Interviewer: Let's open with the two chains. The target is general stress protein CsbD from Gammaproteobacteria bacterium, possibly just one domain of it.
Target sequence: MSSHPLTVSDWFRLKAYIQQDLAGVTEADLASCDGQREKLVTKLQEIYGITADEAEGAVAYYEQRIAMWYRSRLTGSASLKSRH
Starting binder, a 93-residue minibinder: MSKLERELVKFFNGFDGKEVQALFEIENSNGDTWEVDLLLVKTKKDELILVVDLESPKGEVHFEIKGDANDPDALKEIKKKALSRIEEVLAAN

Computed backbone of the complex, before any changes:
Amino acid sequence: MSSHPLTVSDWFRLKAYIQQDLAGVTEADLASCDGQREKLVTKLQEIYGITADEAEGAVAYYEQRIAMWYRSRLTGSASLKSRH
Amino acid sequence: MSKLERELVKFFNGFDGKEVQALFEIENSNGDTWEVDLLLVKTKKDELILVVDLESPKGEVHFEIKGDANDPDALKEIKKKALSRIEEVLAAN
């Protein structure tokens, strides 16, 4: 699962959240990742001088934030997806 | 005012200066149901980023629209561009 490529939708949302929270990450930094999760983890290590485990945890946090939003919408709007 | 316009107005009116999200469906003129998924954030560099994800059985379209948070017209321009591009996608499919 961790080696699975990010969806295009997840990538755009990860970029947006990262840019919202992390002032040290530029658009050029994110573009260099080519939508690849492993490159994003490496990029955060380089920028912040943190360990791979710490960078992995940061990426996972934003992935969970995305997942929790959709879970929240599906629970409150489960009929929206299931009815269509 | 179309459902798309109403949902976009509601979405942008919900922006609290940091972020807002929305998920809703629009049926295009061909009867296809498109899921519209929006995220607007302001970054620490005072950039506004609107993420747009459109999905239907016929395809997916993903794009972003950016603006300068220090520009008092940025949100209006982002909304106008979003409406135009979403309408273009719905009409083409």
How does the starting design sit?

Designer: It lays a four-stranded face against the target's helices. In the model, the binder's Glu19 pairs with the target's Arg65, Glu35 with Lys81, Asp37 and Asp53 with Arg13, Glu64 with Lys15, and Lys66 with Glu27. Between those charges, the binder's Leu39 packs on the target's Arg13 and Tyr17, Val41 on Ala16 and Gln20, and Val51 on Phe12. All of this is computed, not measured: a structure prediction model scores its own predicted interface, and each substitution's effect is inferred from that score.

Interviewer: The first round combines p.Glu19Ala, p.Glu25Asp, p.Lys42Arg and p.Glu64Asp. Does the variant gain or lose affinity for the target compared with the starting design?

Designer: It loses affinity, by prediction, so the starting design stays the best design so far. Glu19 gives up its salt bridge with the target's Arg65, as alanine has no charge to offer. Asp64 keeps the charge but is shorter, and it loses both the salt bridge with Lys15 and the packing on Phe12. Positions 25 and 42 have little contact before or after. Those lost charge pairs probably matter, though the round can't separate them.

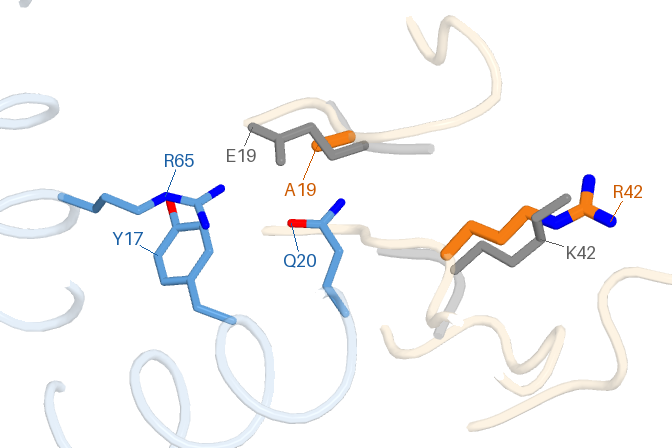
Close-up of p.Glu19Ala and p.Lys42Arg near the target's Tyr17, Gln20 and Arg65, with the old side chains gray, the new ones orange and the target's residues blue. These views use one predicted model apiece and draw its polar contacts as dashes; the description keeps to bonds found in a majority of the models.

Interviewer: Next, p.Lys44Pro with p.His62Asn. Does the pair raise binding?

Designer: It doesn't; predicted binding falls sharply, and the starting design is kept. The model no longer settles on a docked arrangement, so there are no new contacts to trust. Before, Lys44 shares a backbone-to-backbone hydrogen bond with the target's Gln19 and packs on Asp21 and Ala23, while His62 packs on Val8 and Phe12. Proline lacks the backbone N-H that other residues have, which may cost that hydrogen bond.

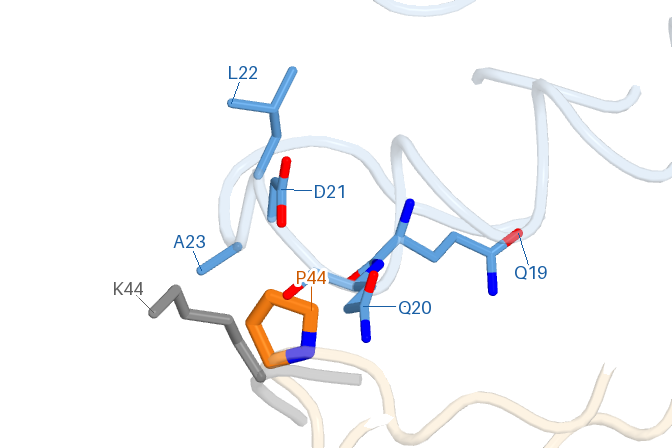
Close-up of p.Lys44Pro, laid onto the earlier pose, with the target's Gln19, Gln20, Asp21, Leu22 and Ala23.

Interviewer: Now p.Glu25Ala, p.Glu35Asp, p.Leu39His and p.Lys42Glu together. Is binding to the target preserved?

Designer: No, it's expected to be much reduced, and the best design so far is unchanged. The docked pose is lost. Leu39 is the greasy contact on the target's Arg13 and Tyr17, and histidine is more polar, which may suit that spot poorly. Glu35, which pairs with Lys81, also changes, so the blame can't be pinned on one position.

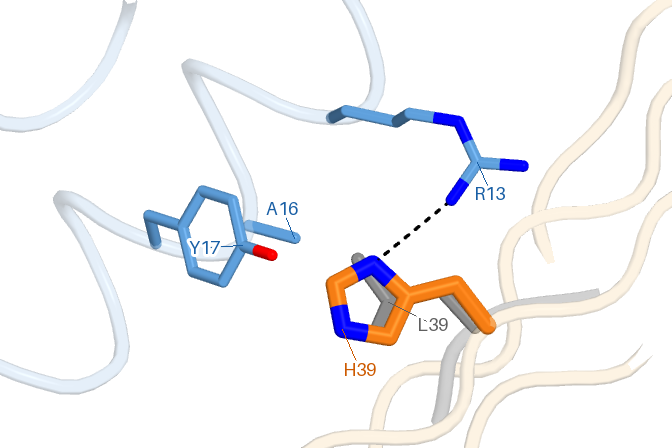
Close-up of p.Leu39His with the target's Arg13, Ala16 and Tyr17.

Interviewer: p.Glu35Ala, p.Leu38Ile, p.Asp53Glu and p.Glu64Tyr come next. Do they improve or worsen binding to the target?

Designer: They worsen it badly in the prediction, and the starting design remains the reference. Ala35 and Tyr64 each remove a negative charge that had a lysine partner on the target, Lys81 and Lys15 respectively. That is a likely part of the loss. Glu53 keeps its charge, so charge alone doesn't explain any harm there, and no confident interface remains to examine.

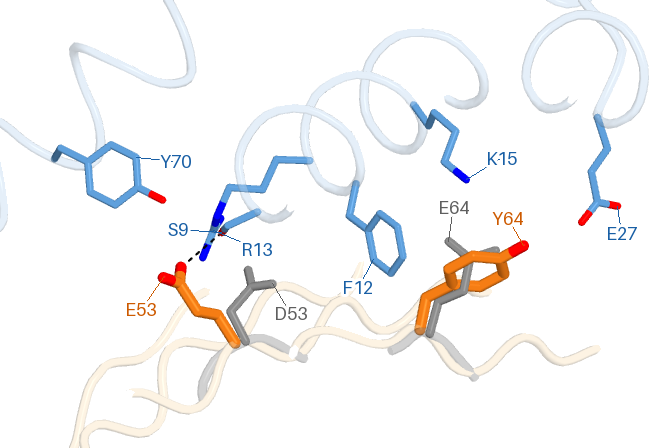
Close-up of p.Asp53Glu and p.Glu64Tyr with the target's Ser9, Phe12, Arg13, Lys15, Glu27 and Tyr70.

Interviewer: This round is p.Gln21Leu, p.Ala22Ser, p.Glu25Leu and p.Phe63Tyr. Is binding preserved, improved or reduced?

Designer: Reduced, and by a wide margin, according to the model; nothing is carried forward. Gln21 hydrogen-bonds to the target's Tyr17 and packs on Trp69. Leucine could still offer bulk to the tryptophan but can't make a side-chain hydrogen bond, a plausible cost. The other three positions have slight contact or none, and the variant isn't confidently docked.

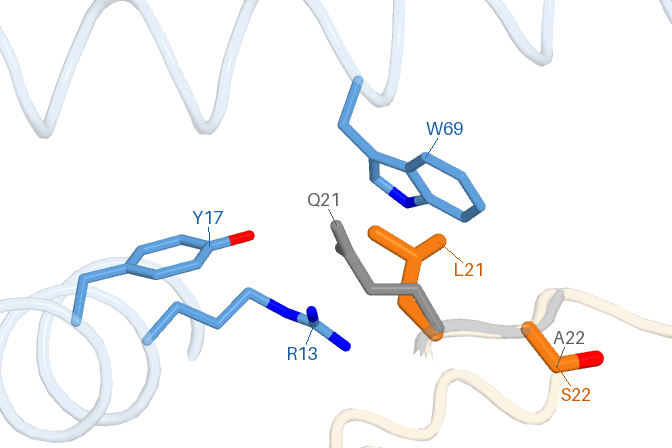
Close-up of p.Gln21Leu and p.Ala22Ser, laid onto the earlier pose, with the target's Arg13, Tyr17 and Trp69.

Interviewer: p.Glu19Leu, p.Glu35Asp, p.Leu38Trp and p.Leu39Ser: favourable or unfavourable for binding?

Designer: Strongly unfavourable, as predicted, so the starting design still leads. Leu19 can't pair with the target's Arg65, and Ser39 is small and polar where leucine had packed on Arg13 and Tyr17. Both swaps run against their surroundings, which may be why the model finds no reliable pose, but four changes at once leave the shares unknown.

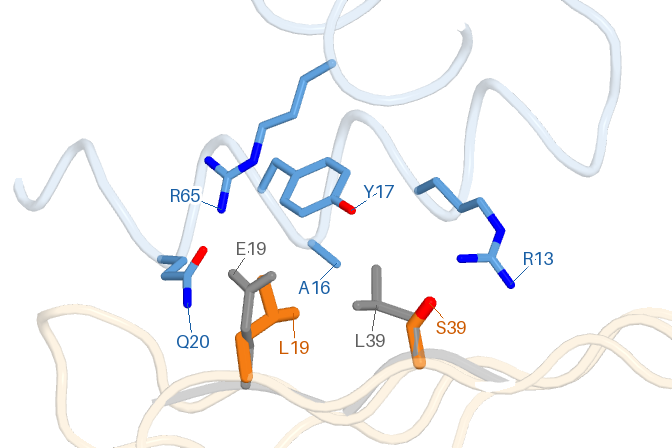
Close-up of p.Leu39Ser and p.Glu19Leu, laid onto the earlier pose, with the target's Arg13, Ala16, Tyr17, Gln20 and Arg65.

Interviewer: Then p.Gln21Glu with p.Leu23Tyr. Does this variant gain or lose affinity compared with the best design so far?

Designer: It gains affinity, by prediction, and becomes the best design so far. Glu21 keeps the hydrogen bond to the target's Tyr17 and the packing on Trp69, and adds a salt bridge with Arg13. Tyr23 now packs on Trp69 and Arg73, where leucine only grazed Arg73. A negative charge near arginine and a ring near tryptophan both look well matched. Nearby, the binder's Glu35 now pairs with Arg73, while Asp37 drops its contacts with Arg13 and Tyr70.

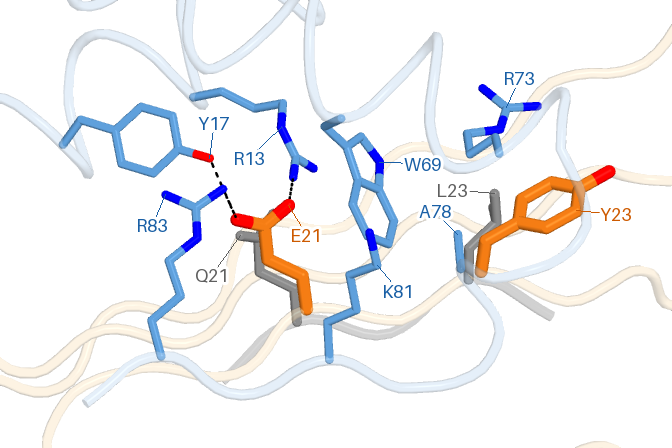
Close-up of p.Gln21Glu and p.Leu23Tyr with the target's Arg13, Tyr17, Trp69, Arg73, Ala78, Lys81 and Arg83.

Interviewer: On that design, p.Asp37Phe and p.Leu39Lys. Do they raise binding?

Designer: They don't; they lower it greatly in the model, and both are dropped. Asp37 now has a salt bridge with the target's Arg73 and a hydrogen bond to Trp69, and phenylalanine can supply no charge. Lys39 would bring a positive charge to the neighbourhood of Arg13, so repulsion is a fair suspicion. The pose itself isn't trustworthy.

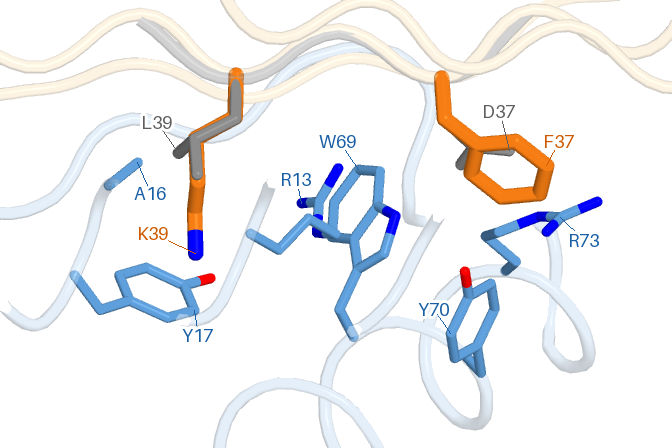
Close-up of p.Asp37Phe and p.Leu39Lys, laid onto the earlier pose, with the target's Arg13, Ala16, Tyr17, Trp69, Tyr70 and Arg73.

Interviewer: Here the substitutions are p.Lys18Gly, p.Lys42Pro and p.Glu55Lys. Is binding to the target preserved?

Designer: Preserved and improved, on the computed ranking, so all three are carried forward. Their own contacts don't explain it well. Gly18 loses a backbone hydrogen bond to the target's Gln20, Pro42 touches Gln20 as lightly as lysine did, and Lys55 only brushes Ser9 and Tyr70. Elsewhere, the binder's Asp16 gains a hydrogen bond to His84, and Glu19 a backbone-to-backbone one with Arg83.

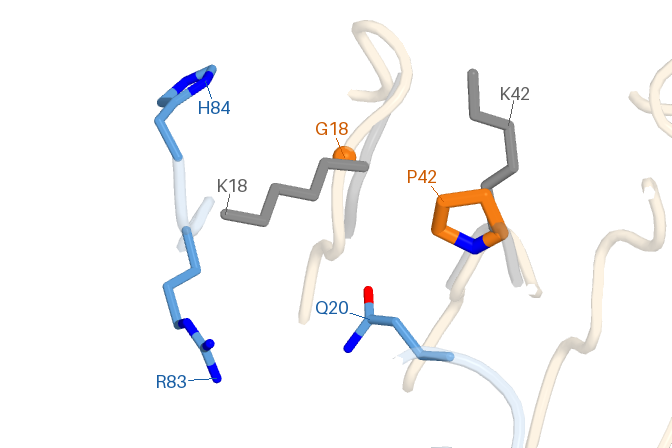
Close-up of p.Lys18Gly and p.Lys42Pro with the target's Gln20, Arg83 and His84.

Interviewer: p.Leu39Ile and p.His62Met: do they improve or worsen binding?

Designer: They worsen it, the model expects, and the best design so far stands. The contacts don't say why. Ile39 still packs on the target's Arg13 and Tyr17, Met62 still packs on Val8, Ser9 and Phe12, and the binder's Asp37 even gains a salt bridge with Arg13.

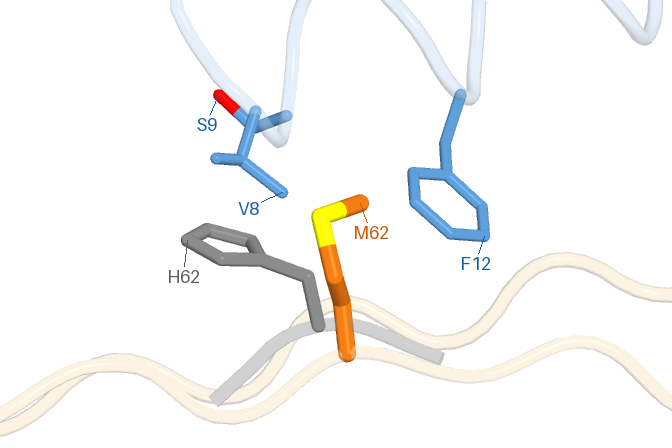
Close-up of p.His62Met with the target's Val8, Ser9 and Phe12.

Interviewer: Next come p.Asp16Ser, p.Glu35Arg, p.Leu39Tyr and p.Asp53Glu. Is binding preserved, improved or reduced?

Designer: Reduced, heavily, in the prediction, and none is kept. Glu35 pairs with the target's Arg73, so arginine there would set like charges against each other, a probable contributor. Asp16's hydrogen bond to His84 and Leu39's packing are also put at risk. With no dependable pose, the separate effects stay hidden.

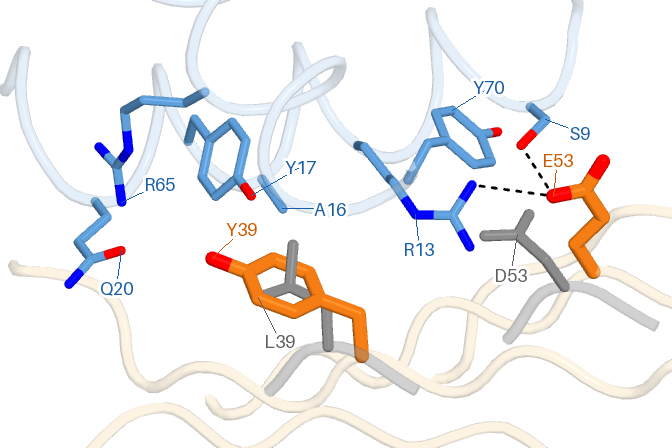
Close-up of p.Leu39Tyr and p.Asp53Glu with the target's Ser9, Arg13, Ala16, Tyr17, Gln20, Arg65 and Tyr70.

Interviewer: p.Phe11Tyr, p.Asp16Pro, p.Leu38Phe and p.Glu64Asp: favourable or unfavourable?

Designer: Very unfavourable, by prediction, so the best design so far is retained. Tyr11 does pick up packing on the target's Ser82 and His84. Against that, Pro16 loses the contacts with His84, Asp64 loses the salt bridge with Lys15, and the binder's Glu19 loses its contacts with Arg83. The lost polar and charged contacts probably outweigh the new packing.

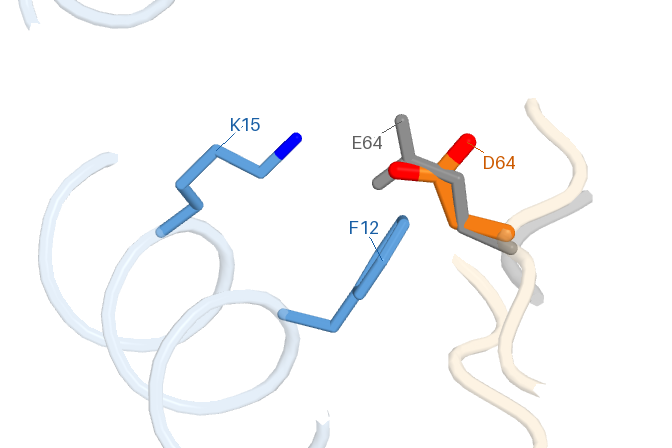
Close-up of p.Glu64Asp with the target's Phe12 and Lys15.

Interviewer: Now p.Lys44Pro and p.His62Asn return, with p.Lys10Ala and p.Lys81Glu. Does the variant gain or lose affinity?

Designer: It gains affinity, the model predicts, and is the new best design so far. Pro44 loses the backbone hydrogen bond with the target's Gln19 but still packs on Gln20 and Ala23. Asn62 keeps the packing on Val8, Ser9 and Phe12. Positions 10 and 81 have little or no contact. The contacts don't really account for the gain, nor for why the same pair fares so badly earlier; the background and the two companions both differ.

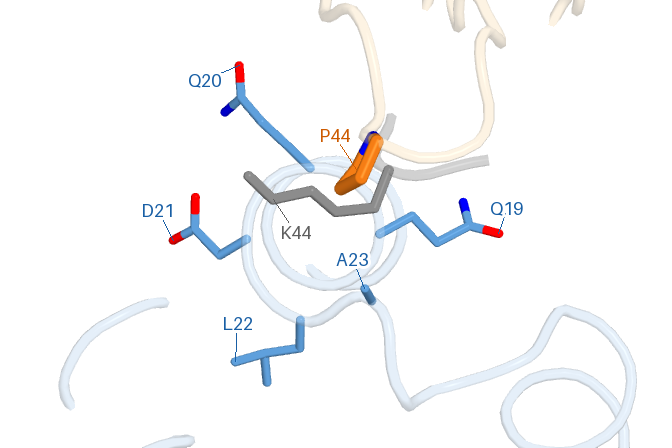
Close-up of p.Lys44Pro with the target's Gln19, Gln20, Asp21, Leu22 and Ala23.

Interviewer: p.Ala22Arg, p.Val41Phe, p.Pro42Thr and p.Pro44Glu follow. Do they raise binding?

Designer: They don't; they lower it severely in the prediction, and the previous design holds. Val41 packs on the target's Ala16 and Gln20, and phenylalanine is much larger, so crowding is possible. Arg22 also brings bulk and charge to a spot where alanine lightly touches Trp69, Ser79 and Leu80. The docking isn't confident enough to tell which matters.

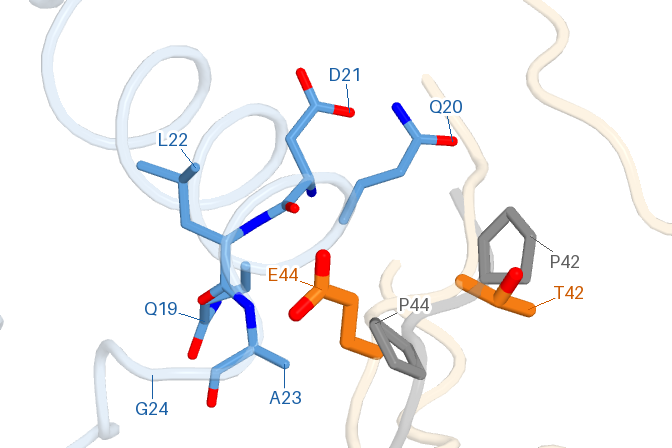
Close-up of p.Pro44Glu and p.Pro42Thr, laid onto the earlier pose, with the target's Gln19, Gln20, Asp21, Leu22, Ala23 and Gly24.

Interviewer: Just two this time, p.Glu21Met and p.Pro42Thr. Is binding preserved?

Designer: No, it's predicted to be far weaker, and neither is adopted. Met21 still packs on the target's Trp69 but loses the salt bridge with Arg13 and the hydrogen bond to Tyr17, as an uncharged side chain would. That is the likelier cause, since Thr42 touches Gln20 as faintly as proline did, though the round doesn't isolate it.

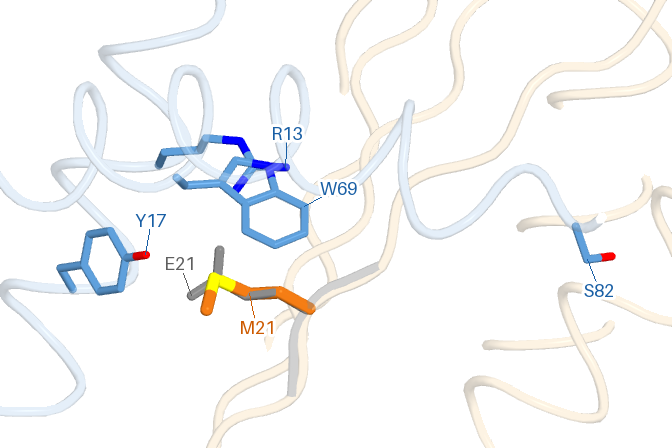
Close-up of p.Glu21Met with the target's Arg13, Tyr17, Trp69 and Ser82.

Interviewer: p.Glu47Lys, p.Asp53Ser, p.Gly59Ala and p.Lys76Ser: do they improve or worsen binding?

Designer: They improve it, by prediction, and all four are carried forward. Lys47 forms a salt bridge with the target's Glu27, a sensible match of opposite charges and perhaps the main benefit. Ser53 gives up the salt bridge with Arg13 and only grazes Ser9, but the binder's Lys55 now hydrogen-bonds to Ser9. Positions 59 and 76 make no steady contact.

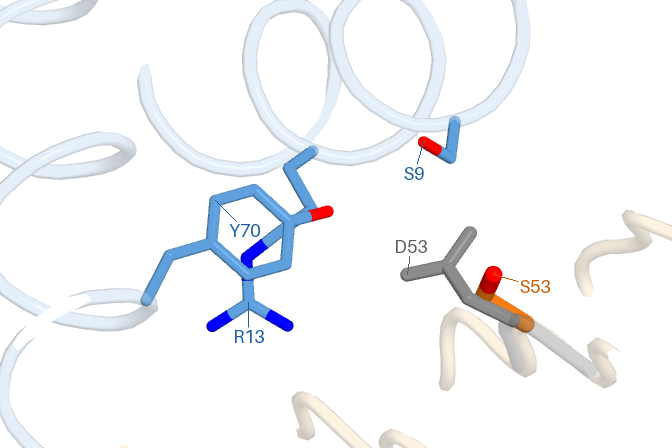
Close-up of p.Asp53Ser with the target's Ser9, Arg13 and Tyr70.

Interviewer: Next, p.Gly17Asp, p.Glu19Ser, p.Glu21Lys and p.Pro42Val. Is binding preserved, improved or reduced?

Designer: Reduced, by a large step, in the model's view, so the best design so far stays put. Ser19 loses the salt bridge with the target's Arg65 and the contacts with Gln20 and Arg83. Lys21 keeps only its packing on Trp69, and its positive charge is a poor match for Arg13. Losing two acids beside arginines probably hurts, though Asp17 and Val42 change too.

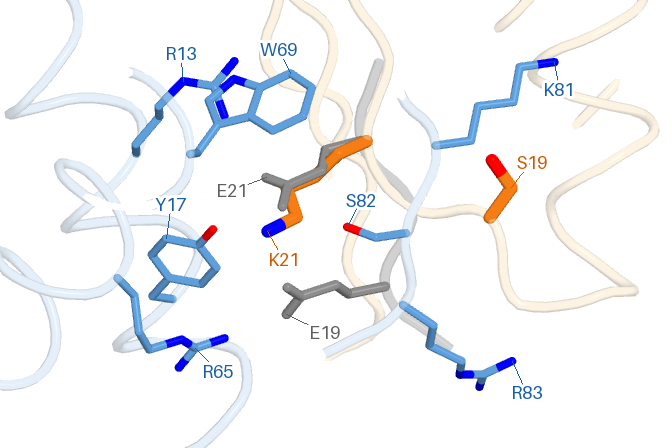
Close-up of p.Glu21Lys and p.Glu19Ser with the target's Arg13, Tyr17, Arg65, Trp69, Lys81, Ser82 and Arg83.

Interviewer: And p.Glu19Leu, p.Ala22Ile, p.Glu60Gln and p.Glu64Arg: favourable or unfavourable?

Designer: Markedly unfavourable, as computed, and the best design so far is unchanged. Leu19 can't pair with the target's Arg65, and Arg64 would face Lys15 with a like charge. Either could contribute to the loss of a confident pose, and Ile22 adds bulk where alanine packs on Leu80.

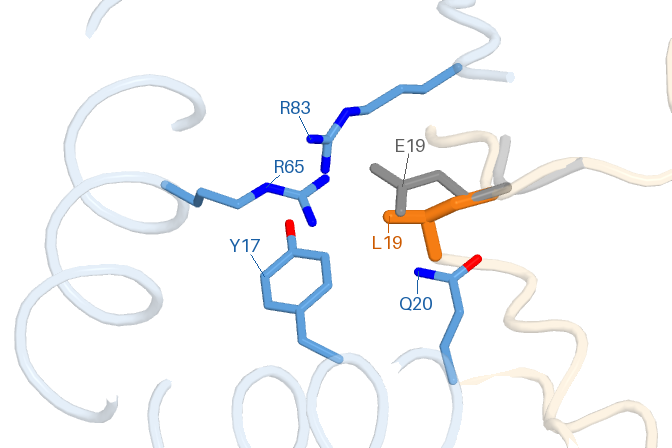
Close-up of p.Glu19Leu, laid onto the earlier pose, with the target's Tyr17, Gln20, Arg65 and Arg83.

Interviewer: Where does that leave the sequence?

Designer: The best overall is the design from the round with p.Glu47Lys and p.Asp53Ser. It is predicted to bind far better than the start, through a confidently modelled interface, though whether it really binds is unknown.
Final design: MSKLERELVAFFNGFDGGEVEAYFEIENSNGDTWEVDLLLVPTPKDKLILVVSLKSPKAEVNFEIKGDANDPDALSEIKKEALSRIEEVLAAN

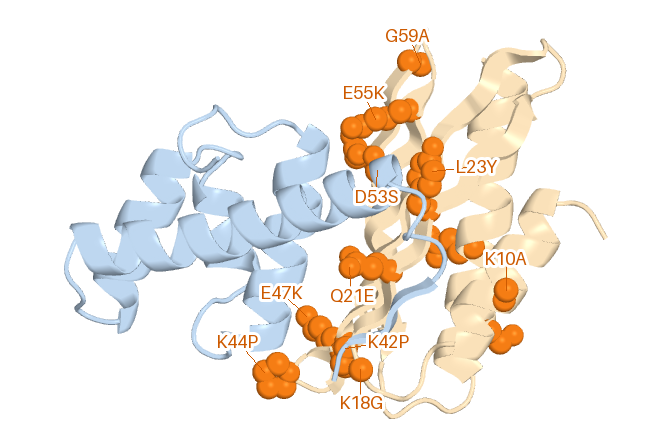
The whole final complex, with the target in pale blue, the binder in pale orange and the side chains that differ from the start as orange spheres.

Interviewer: So what does this target want from a binder?

Designer: The predictions favor acids facing its basic patches. Glutamate at 19 faces the target's Arg65, and every replacement tried there sits in a losing round. Glutamate at 21 serves Arg13 and Tyr17; leucine, methionine and lysine all appear in heavy losses. Acids at 35 and 37 face Arg73, and glutamate at 64 suits Lys15, with shorter aspartate losing that bridge both times. Around the target's Glu27 the preference flips, to lysine at 47 and 66.

Between the charges, the model favors a tyrosine at 23 against Trp69 and Arg73, leucine at 39 and valine at 41. Polar or charged residues at 39 come only with large losses, and even isoleucine sits in a losing pair. Position 22 seems best left as a small alanine.

Some lessons stay loose. Proline at 42 arrives with a gain, and threonine or valine there with losses, yet the contacts don't show why. Proline at 44 and asparagine at 62 depend on their setting. Aspartate at 53 looks dispensable, since serine comes with a gain, while glutamate there appears only in losing rounds. Most of these substitutions are tested in groups, so each is a lead to test alone. What the predictions advise against is clearer: uncharged or basic side chains where an acid meets the target's arginines and lysines.